The starting design was an 89-residue minibinder modelled against hydrogenase maturation factor HypA from Bacteroidota.

Target sequence: MHELSIAVNIVSELDQIVRKENAVKVVSFTLKIGTLSGIVPEALDFALESAVKETLCEGSTWKIEKEEAMGKCSVCFHEFPMEEIYSPCPVCGAFNPEIIAGQGLKIVSVEIEE

Starting binder sequence: GRRRIYFSDDNRIELAGLRIQVIPFELDNGNEAALQVRAIYDDEDGVYDYEFVLRSEDGKTFEYEYESDTDDPEAIAEEFIELFKELLA

A model of the two together, with the target as the first chain:
Amino acid sequence: MHELSIAVNIVSELDQIVRKENAVKVVSFTLKIGTLSGIVPEALDFALESAVKETLCEGSTWKIEKEEAMGKCSVCFHEFPMEEIYSPCPVCGAFNPEIIAGQGLKIVSVEIEE
Amino acid sequence: GRRRIYFSDDNRIELAGLRIQVIPFELDNGNEAALQVRAIYDDEDGVYDYEFVLRSEDGKTFEYEYESDTDDPEAIAEEFIELFKELLA
């Protein structure tokens, strides 16, 4: 299950943050998932329940927020929402966007116990 | 004590072992298409799981999965783009 691999990677990143801050554990964290990322939030939520066990994130709580995908046309520079990976510019019709939001996964914040 | 750390907003922030890109290209029939590449590191197997999602301007879609020890989604996508140009033409 790809969401489990993603969840394990998230927990690994959070563990590294805890060590860098010389903290004891993660209390809570907030994620933001781009709407073009291909990540199913409910599946990730379920995967995180498993991935946190026996880590510095065990017992933590989390929120998963969505980020709407946005493209910027490389021809006319109009910015527009992208509902699909093929989304031509609504002004000029070219398909050569710079994707400026909503395609990845971010850790927005983490609460740590020191 | 407890404190909250906020990270700067960056539309290219990728977690370790997760990379996502969208690549525009042209099919052999002249139609435009987009290829999304998602690369996910599987620490248990020591490989990257690549997922390709392709959407053409005429609405055709294609999905493909590929395992590689290479952490270079652009290079991997380039190996497959010529095949994809033919498949959806």
């Amino acid at each position: 299950m790809h969401e489990l691999s993603i969840a394990v990677n998230i927990v690994s990143e959070l563990d590294q943050i805890v060590r860098k801050e010389n903290a004891v554990k993660v209390v809570s964290f907030t994620l933001k998932i781009g709407t073009l990322s291909g990540i199913v939030p409910e599946a990730l939520d379920f995967a995180l329940e498993s991935a946190v066990k026996e880590t510095l994130c065990e017992g933590s709580t989390w929120k998963i927020e969505k980020e709407e995908a946005m493209g910027k046309c490389s021809v006319c520079f109009h910015e527009f929402p992208m509902e699909e990976i093929y989304s031509p510019c609504p002004v000029c019709g070219a398909f050569n966007p710079e994707i400026i939001a909503g395609q990845g996964l971010k850790i927005v914040s983490v609460e740590i116990e020191e | 004590g407890r404190r909250r750390i906020y990270f700067s907003d960056d539309n290219r922030i990728e977690l370790a072992g997760l990379r996502i890109q969208v690549i525009p290209f042209e099919l052999d029939n002249g139609n435009e298409a987009a290829l999304q590449v998602r690369a996910i590191y599987d620490d248990e197997d020591g490989v990257y799981d690549y997922e390709f999602v392709l959407r053409s301007e005429d609405g055709k879609t294609f999905e493909y999965e590929y395992e590689s020890d290479t952490d270079d989604p652009e290079a991997i996508a380039e190996e497959f783009i010529e095949l994809f140009k033919e498949l959806l033409a």

The binder's first strand paired backbone to backbone with target Val108 to Glu114, placing arginines near target glutamates and laying binder Ile5 and Phe7 against a largely hydrophobic patch. Further along the sheet, the binder met the target helix bearing His2 and Ile6, the loop around Ser37, and the loop residues Ile85, Tyr86 and Phe95. All structures and binding outcomes described here were computed, and none was measured. Each variant was made from, and compared with, the best design so far, called the parent.

The first variant had asparagine in place of Leu18, tyrosine in place of Arg38 and alanine in place of Glu65. Arg38 had hydrogen-bonded to the backbone of target Ser37 and Gly38, while the other two only grazed the target. The calculation strongly disfavored this set and gave no reliable pose. Tyrosine may have been unable to reproduce arginine's bonds to the loop.

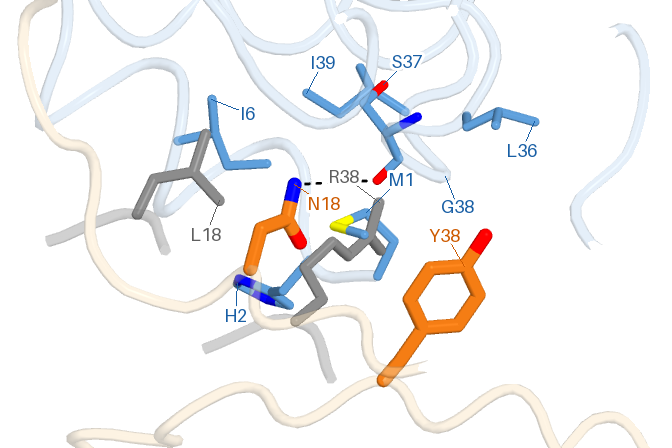
Tyrosine in place of Arg38 and asparagine in place of Leu18 near target Ser37, Gly38 and Ile39, with old side chains gray, new ones orange and target residues blue. In every panel, a dashed line is a polar contact in that particular model; only those that persist from model to model count as bonds in the text.

The next variant put tyrosine in place of Phe7, arginine in place of Asn11, valine in place of Ala16 and valine in place of Ile20. Phe7 had rested on target Ile17, Ile107, Ser109 and Val110, Ala16 had bonded through its backbone to target Asn9, and Ile20 had touched target Ser37. The combination was predicted to be harmless. Tyr7 lost target Ile17 and Val110 but kept the backbone bond to Val108, so preserved strand pairing may have sufficed.

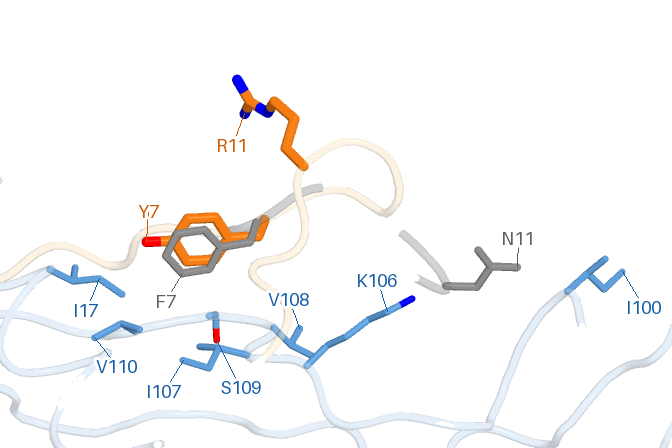
Tyrosine in place of Phe7 and arginine in place of Asn11, with target Ile17, Lys106 and Ile107.

Valine in place of Arg4 came with leucine in place of Arg55 and serine in place of Glu57. The arginines had formed salt bridges with target Glu111 and Glu84, respectively, and Glu57 had touched target Tyr86. Predicted binding was essentially unchanged. Val4 and Leu55 lay against those glutamates without pairing charges, suggesting that both bridges were dispensable, as solvent-exposed ones often are.

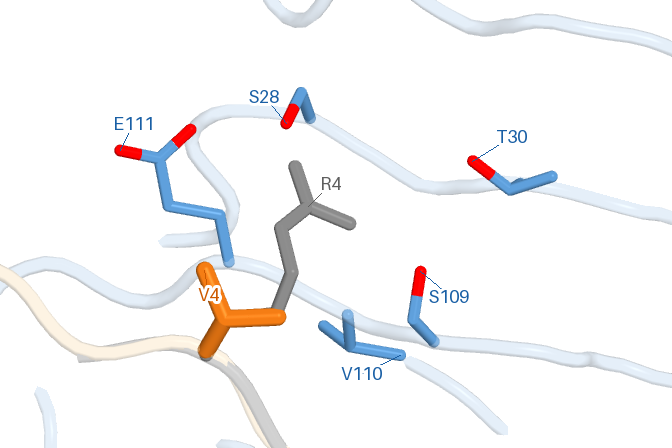
Valine in place of Arg4 beside target Ser28, Ser109 and Glu111.

Another variant carried threonine in place of Arg2, histidine in place of Phe7 and lysine in place of Pro24. Arg2 had paired with target Glu113, Phe7 had covered the hydrophobic patch, and Pro24 had touched target Phe95. These replacements were predicted to impair binding. Thr2 bonded to target Glu111 and Lys24 reached target Asn96 and Pro97, but His7 packed only against target Ile107. A smaller, more polar ring probably suited that patch poorly.

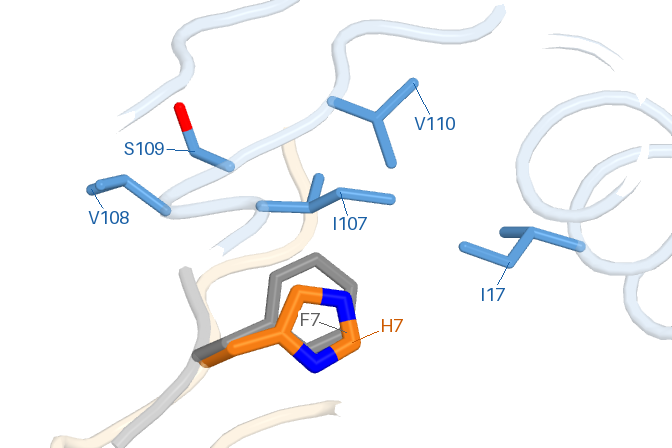
Histidine in place of Phe7 near target Ile17, Ile107 and Val110.

Asparagine in place of Gly1 and tryptophan in place of Arg3 were combined with tyrosine in place of Asn11 and phenylalanine in place of Glu57. Gly1 had bonded to the backbone of target Glu114, and Arg3 had bridged target Glu21 and Glu114. The result was computed to be highly unfavorable, with no dependable pose. Putting a bulky, uncharged ring between the glutamates was a plausible cause.

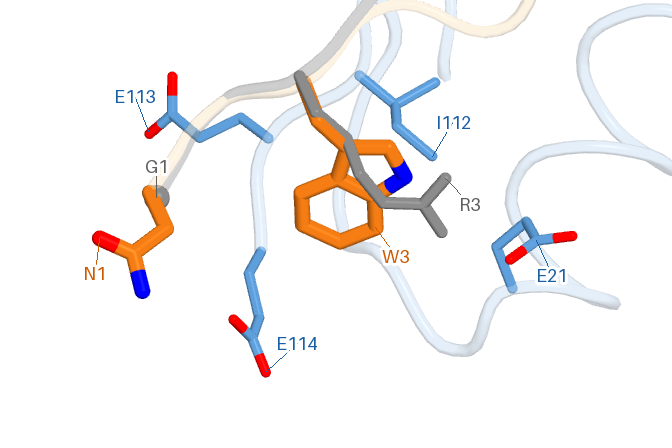
Tryptophan in place of Arg3 and asparagine in place of Gly1 near target Glu21 and Glu114.

Next came aspartate in place of Asn11, proline in place of Glu32 and phenylalanine in place of Ile40. Glu32 had hydrogen-bonded to target Tyr86, and Ile40 had sat against target His2 and Ile6. The calculation disfavored the variant. Pro32 touched target Tyr86 and Phe95 without a hydrogen bond, while Phe40 kept the same neighbors. Proline may have disturbed the strand, or the larger ring may have crowded the target helix.

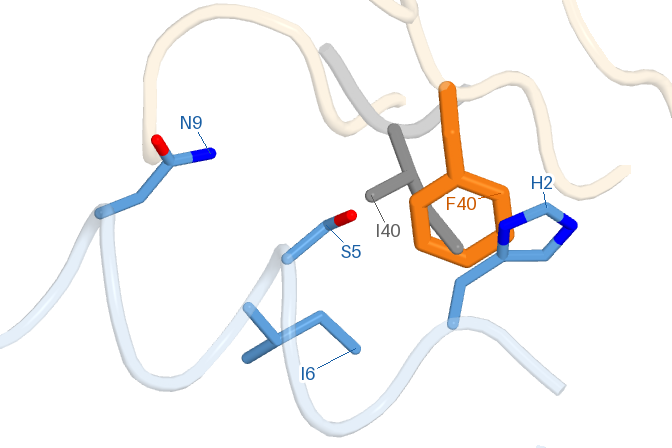
Phenylalanine in place of Ile40 beside target His2 and Ile6.

A further variant had asparagine in place of Gly1, alanine in place of Asp10, arginine in place of Gln21 and tryptophan in place of Glu32. Asp10 and Gln21 had been peripheral, whereas Glu32 had bonded to target Tyr86. The set was computed to be neutral. Asn1 preserved the backbone bond to target Glu114, and Trp32 settled on target Phe95 and Asn96. Binder Glu57 gained a bond to target Tyr86, perhaps compensating for the one lost.

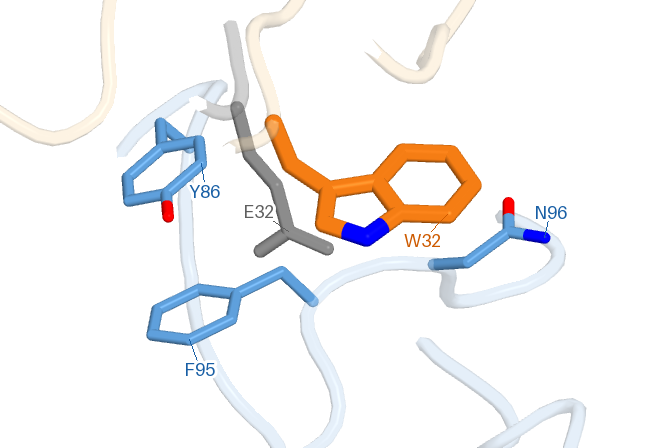
Tryptophan in place of Glu32 among target Tyr86, Phe95 and Asn96.

Glutamine in place of Arg3 accompanied isoleucine in place of Val22 and leucine in place of Ala34. Arg3 had bridged target Glu21 and Glu114, and both small residues had touched target Ile85. This was predicted to be harmful. Gln3 hydrogen-bonded to target Glu114 but made no salt bridge, Ile22 lost target Ile85, and binder positions 32 and 34 lost target Tyr86. The missing charge and the added bulk could each have contributed.

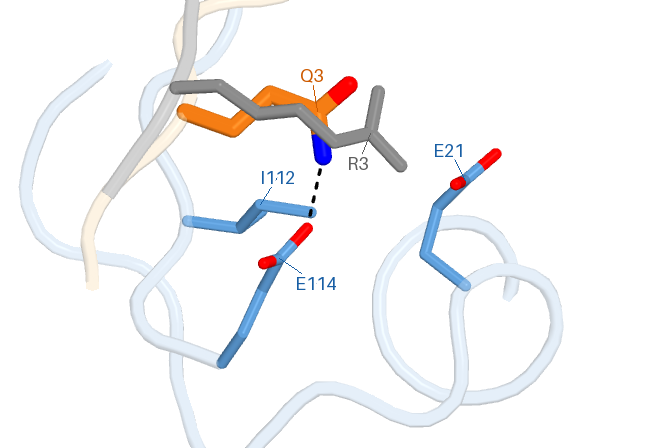
Glutamine in place of Arg3 near target Glu21, Ile112 and Glu114.

Alanine in place of Arg4 was tested with lysine in place of Asn11 and lysine in place of Glu57. Arg4 had bonded to target Ser28, Ser109 and Glu111, Asn11 had been marginal, and Glu57 had touched target Tyr86. The calculation neither favored nor disfavored the variant. Ala4 scarcely reached the target and Lys57 still touched target Tyr86, again suggesting that the side chain of Arg4 added little.

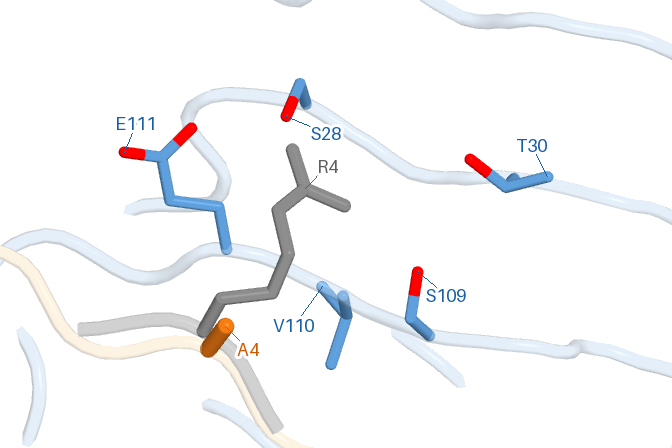
Alanine in place of Arg4 opposite target Ser28, Ser109 and Glu111.

The following variant introduced histidine in place of Arg2, alanine in place of Ile13, asparagine in place of Pro24 and valine in place of Arg55. The arginines had paired with target Glu113 and Glu84, Ile13 had brushed target Leu105 and Lys106, and Pro24 had touched target Phe95. The set was predicted to improve binding and became the parent. The binder's His2 bonded to target Glu111, Asn24 met target Phe95 and Asn96, and Val55 stayed on target Ile85 and Tyr86. Valine's preference for strands may have helped, but no replacement was isolated.

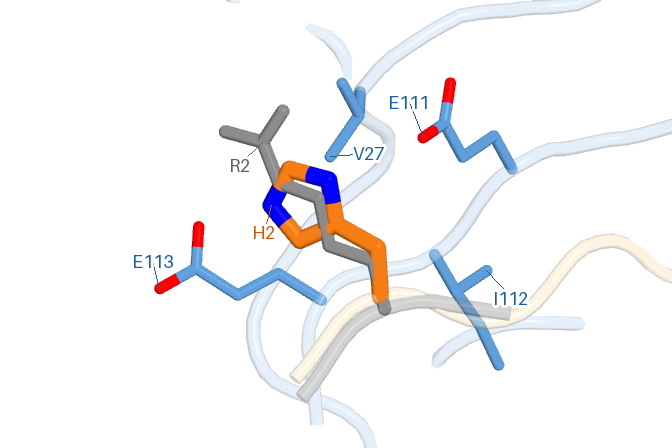
Histidine in place of Arg2 beside target Val27, Glu111 and Glu113.

This parent received tryptophan in place of Ile5, methionine in place of Asp9 and leucine in place of Ile20. Ile5 had lain on target Glu21 and Val110, Asp9 had paired with target Lys106, and Ile20 had touched target Ser37 and Gln103. The changes were predicted to be very harmful. Leu20 kept its contacts, but Met9 made no stable ones and Trp5 lost the backbone bond to target Val110. The large ring may have pried the paired strands apart.

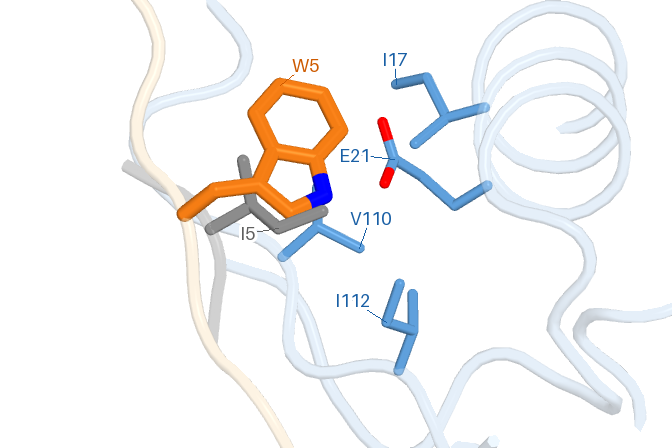
Tryptophan in place of Ile5 near target Ile17, Glu21 and Val110.

Tyrosine in place of Phe7 returned, with phenylalanine in place of Leu18, tyrosine in place of Ala33 and arginine in place of Glu51. Phe7 had covered the hydrophobic patch, Leu18 had touched target Ile6, and Glu51 had bonded to target His2. The combination was computed to be unfavorable. Phe18 added contacts with target Ile39 and Leu105, while Arg51 left target His2. Since Tyr7 had been tolerated earlier, the other replacements seemed likelier causes.

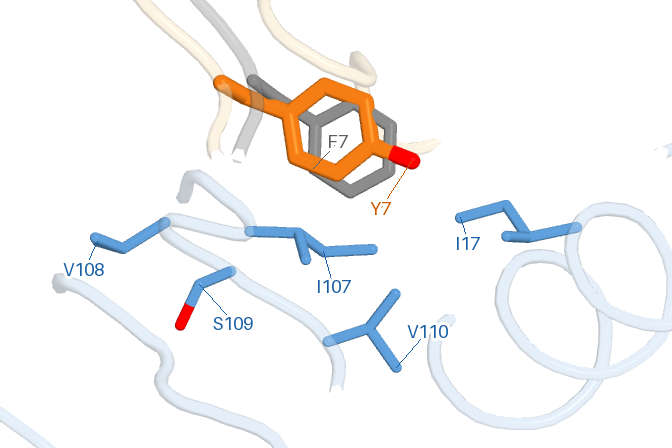
Tyrosine in place of Phe7 against target Ile17 and Ile107.

Lysine in place of Ile20, arginine in place of Glu32 and glycine in place of Arg38 followed. Ile20 and Arg38 had both engaged target Ser37, and Glu32 had bonded to target Tyr86. The variant was disfavored by the calculation. Lys20 and Arg32 gained bonds to the backbone of target Ser37 and Gly93, respectively, but Gly38 of the binder made no lasting contact. Removing the arginine and loosening its strand may have outweighed those gains.

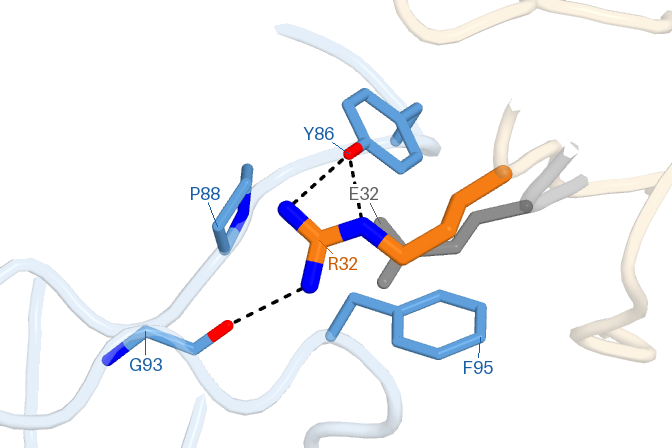
Arginine in place of Glu32 near target Tyr86, Gly93 and Phe95.

Another set comprised phenylalanine in place of Tyr6, asparagine in place of Gly17, alanine in place of Leu18 and proline in place of Glu51. The old residues had contacted target Ser109, Asn9, Ile6 and His2, in that order. Binding was predicted to be severely impaired, and no pose could be trusted. The shortened side chain at position 18 or a proline within a strand could have been responsible.

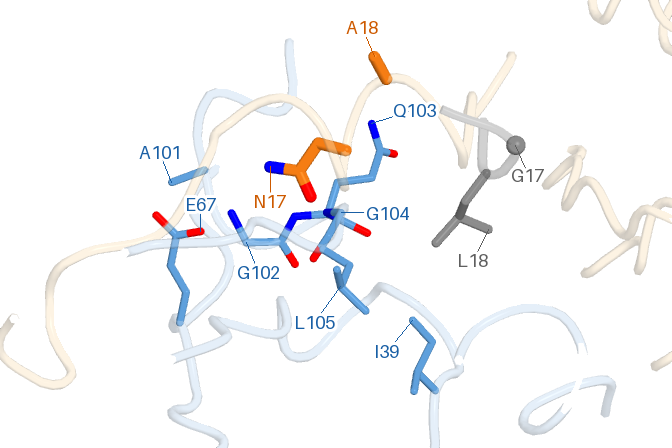
Alanine in place of Leu18 and asparagine in place of Gly17, laid onto the parent's pose near target Ile39, Gln103 and Leu105.

Glutamate in place of Arg12 and asparagine in place of Leu15 were joined by lysine in place of Arg38 and threonine in place of Ser56. Leu15 had touched target Glu13, Arg38 had bonded to the backbone of target Ser37, and the others had been peripheral. The calculation strongly disfavored this variant. The binder shifted, Asn15 lost contact, and Lys38 only grazed target Asn9. Positive charge alone may not have substituted for arginine's hydrogen-bonding geometry.

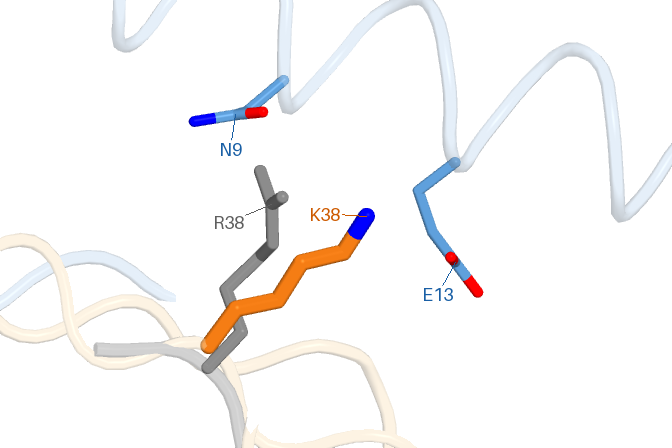
Lysine in place of Arg38 near target Asn9 and Glu13, with the parent laid onto the new pose.

The next variant had glycine in place of Ala13, phenylalanine in place of Leu15, leucine in place of Glu51 and alanine in place of Glu65. Leu15 had rested on target Glu13, and both glutamates had been near target His2. These replacements were computed to be unfavorable. Phe15 met target Ile107, the other three made no stable contact, and binder Gly17 and Leu18 lost the target helix. The altered binder loop may have seated less well.

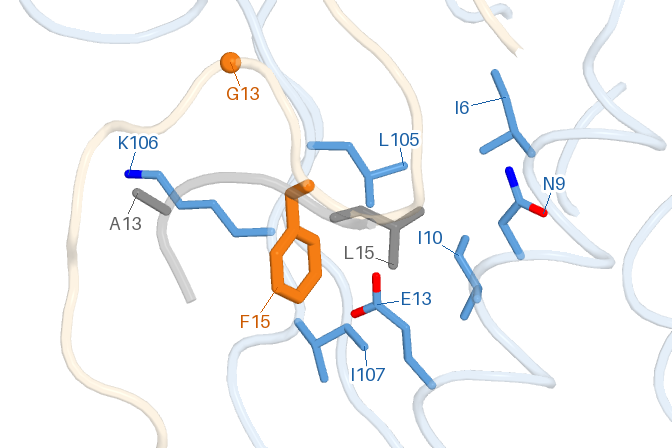
Phenylalanine in place of Leu15 and glycine in place of Ala13 near target Glu13, Leu105 and Ile107.

Methionine in place of His2 was combined with arginine in place of Gln36 and phenylalanine in place of Glu44. The binder's His2 had bonded to target Glu111, Gln36 had bonded to the backbone of target Leu36, and Glu44 had lain outside the interface. The set was predicted to be helpful and was carried forward as the parent. Met2 lay on target Val27 and Glu113, Arg36 kept the backbone bond and added target Ser37, and Phe44 stayed clear. Binder Ile20 gained a backbone bond to target Gln103, and binder Glu65 took over from Glu51 at target His2. A closer fit around the Ser37 loop was a possible explanation.

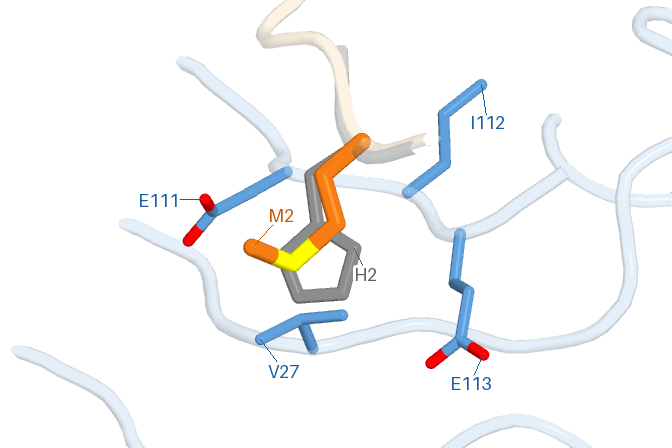
Methionine in place of His2 beside target Val27, Glu111 and Glu113.

That parent was given isoleucine in place of Ala34, phenylalanine in place of Ile40 and glutamine in place of Glu57. Ala34 had touched target Ile85 and Tyr86, Ile40 target His2 and Ile6, and Glu57 target Tyr86. The outcome was computed to be highly unfavorable. Ile34 traded target Tyr86 for Phe95, and Phe40 traded target His2 for Ser5. Together with the earlier enlargements at these positions, this suggested that room was limited at one or both.

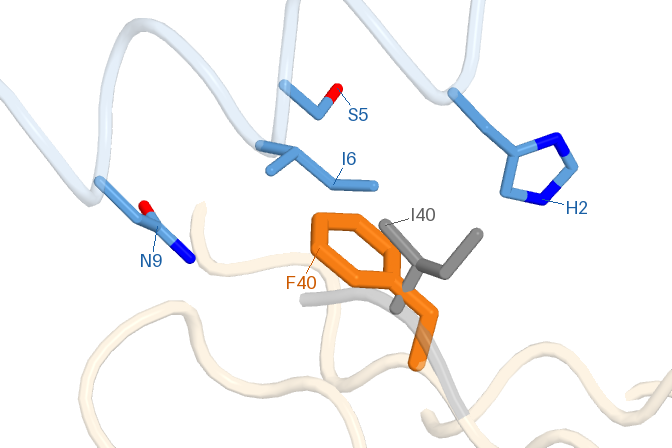
Phenylalanine in place of Ile40 near target His2, Ser5 and Ile6.

Glutamate in place of Arg4 and asparagine in place of Ile5 came with arginine in place of Ala13 and aspartate in place of Glu57. Arg4 had paired with target Glu111, and Ile5 had packed and bonded against target Val110. The variant was predicted to impair binding greatly. The pose moved, and none of the new residues held a contact. Because neutral replacements of Arg4 had been tolerated, repulsion from target Glu111 or the loss of hydrophobic Ile5 seemed likelier than the missing salt bridge.

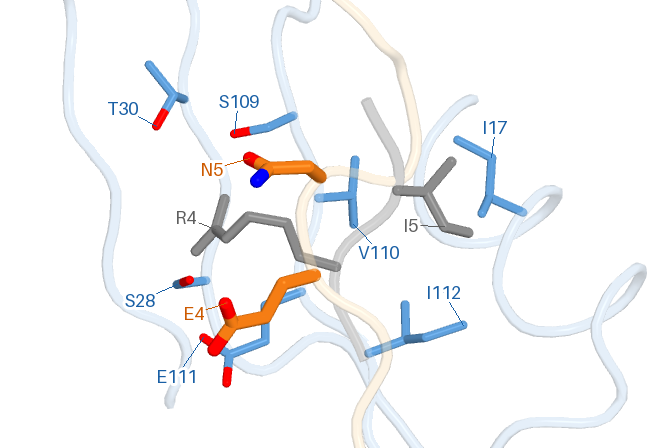
Glutamate in place of Arg4 and asparagine in place of Ile5 near target Val110 and Glu111.

The best design overall carried Met2, Ala13, Asn24, Arg36, Phe44 and Val55. The calculation favored it strongly over the start and modelled its interface with confidence.

Final binder sequence: GMRRIYFSDDNRAELAGLRIQVINFELDNGNEAALRVRAIYDDFDGVYDYEFVLVSEDGKTFEYEYESDTDDPEAIAEEFIELFKELLA

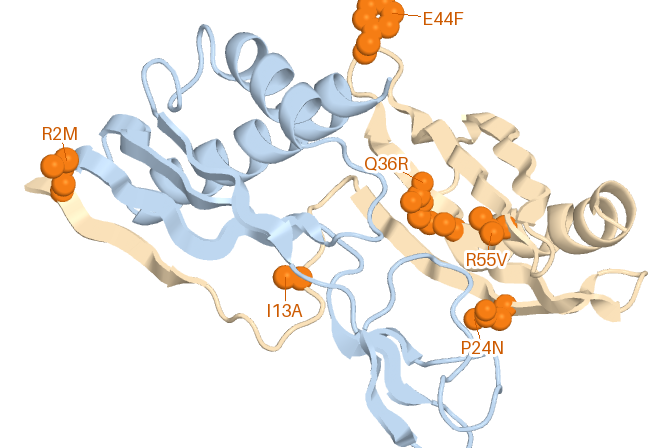
The final complex, with the target pale blue, the binder pale orange and side chains that differ from the start as orange spheres.

Because replacements came in groups, each residue's role remained an inference. The predictions favored a binder strand paired with target Val108 to Glu114, with Arg3 between target Glu21 and Glu114, a compact hydrophobic Ile5 on target Val110, and phenylalanine at position 7, where tyrosine could be tolerated. They also favored keeping binder Leu15 and Leu18 by the target helix, Ile40 against target His2 and Ile6, and arginines at positions 36 and 38 bonding to the backbone of target Leu36 to Gly38. Small nonpolar residues at binder positions 22, 34 and 55 suited target Ile85 and Tyr86, while the salt bridges from binder positions 2, 4 and 55 appeared expendable. The features to avoid, each seen only in disfavored variants, were loss of Arg3 or Arg38, an acid at position 4, a bulky or polar residue at position 5, enlargement at positions 34 and 40, and prolines introduced into strands.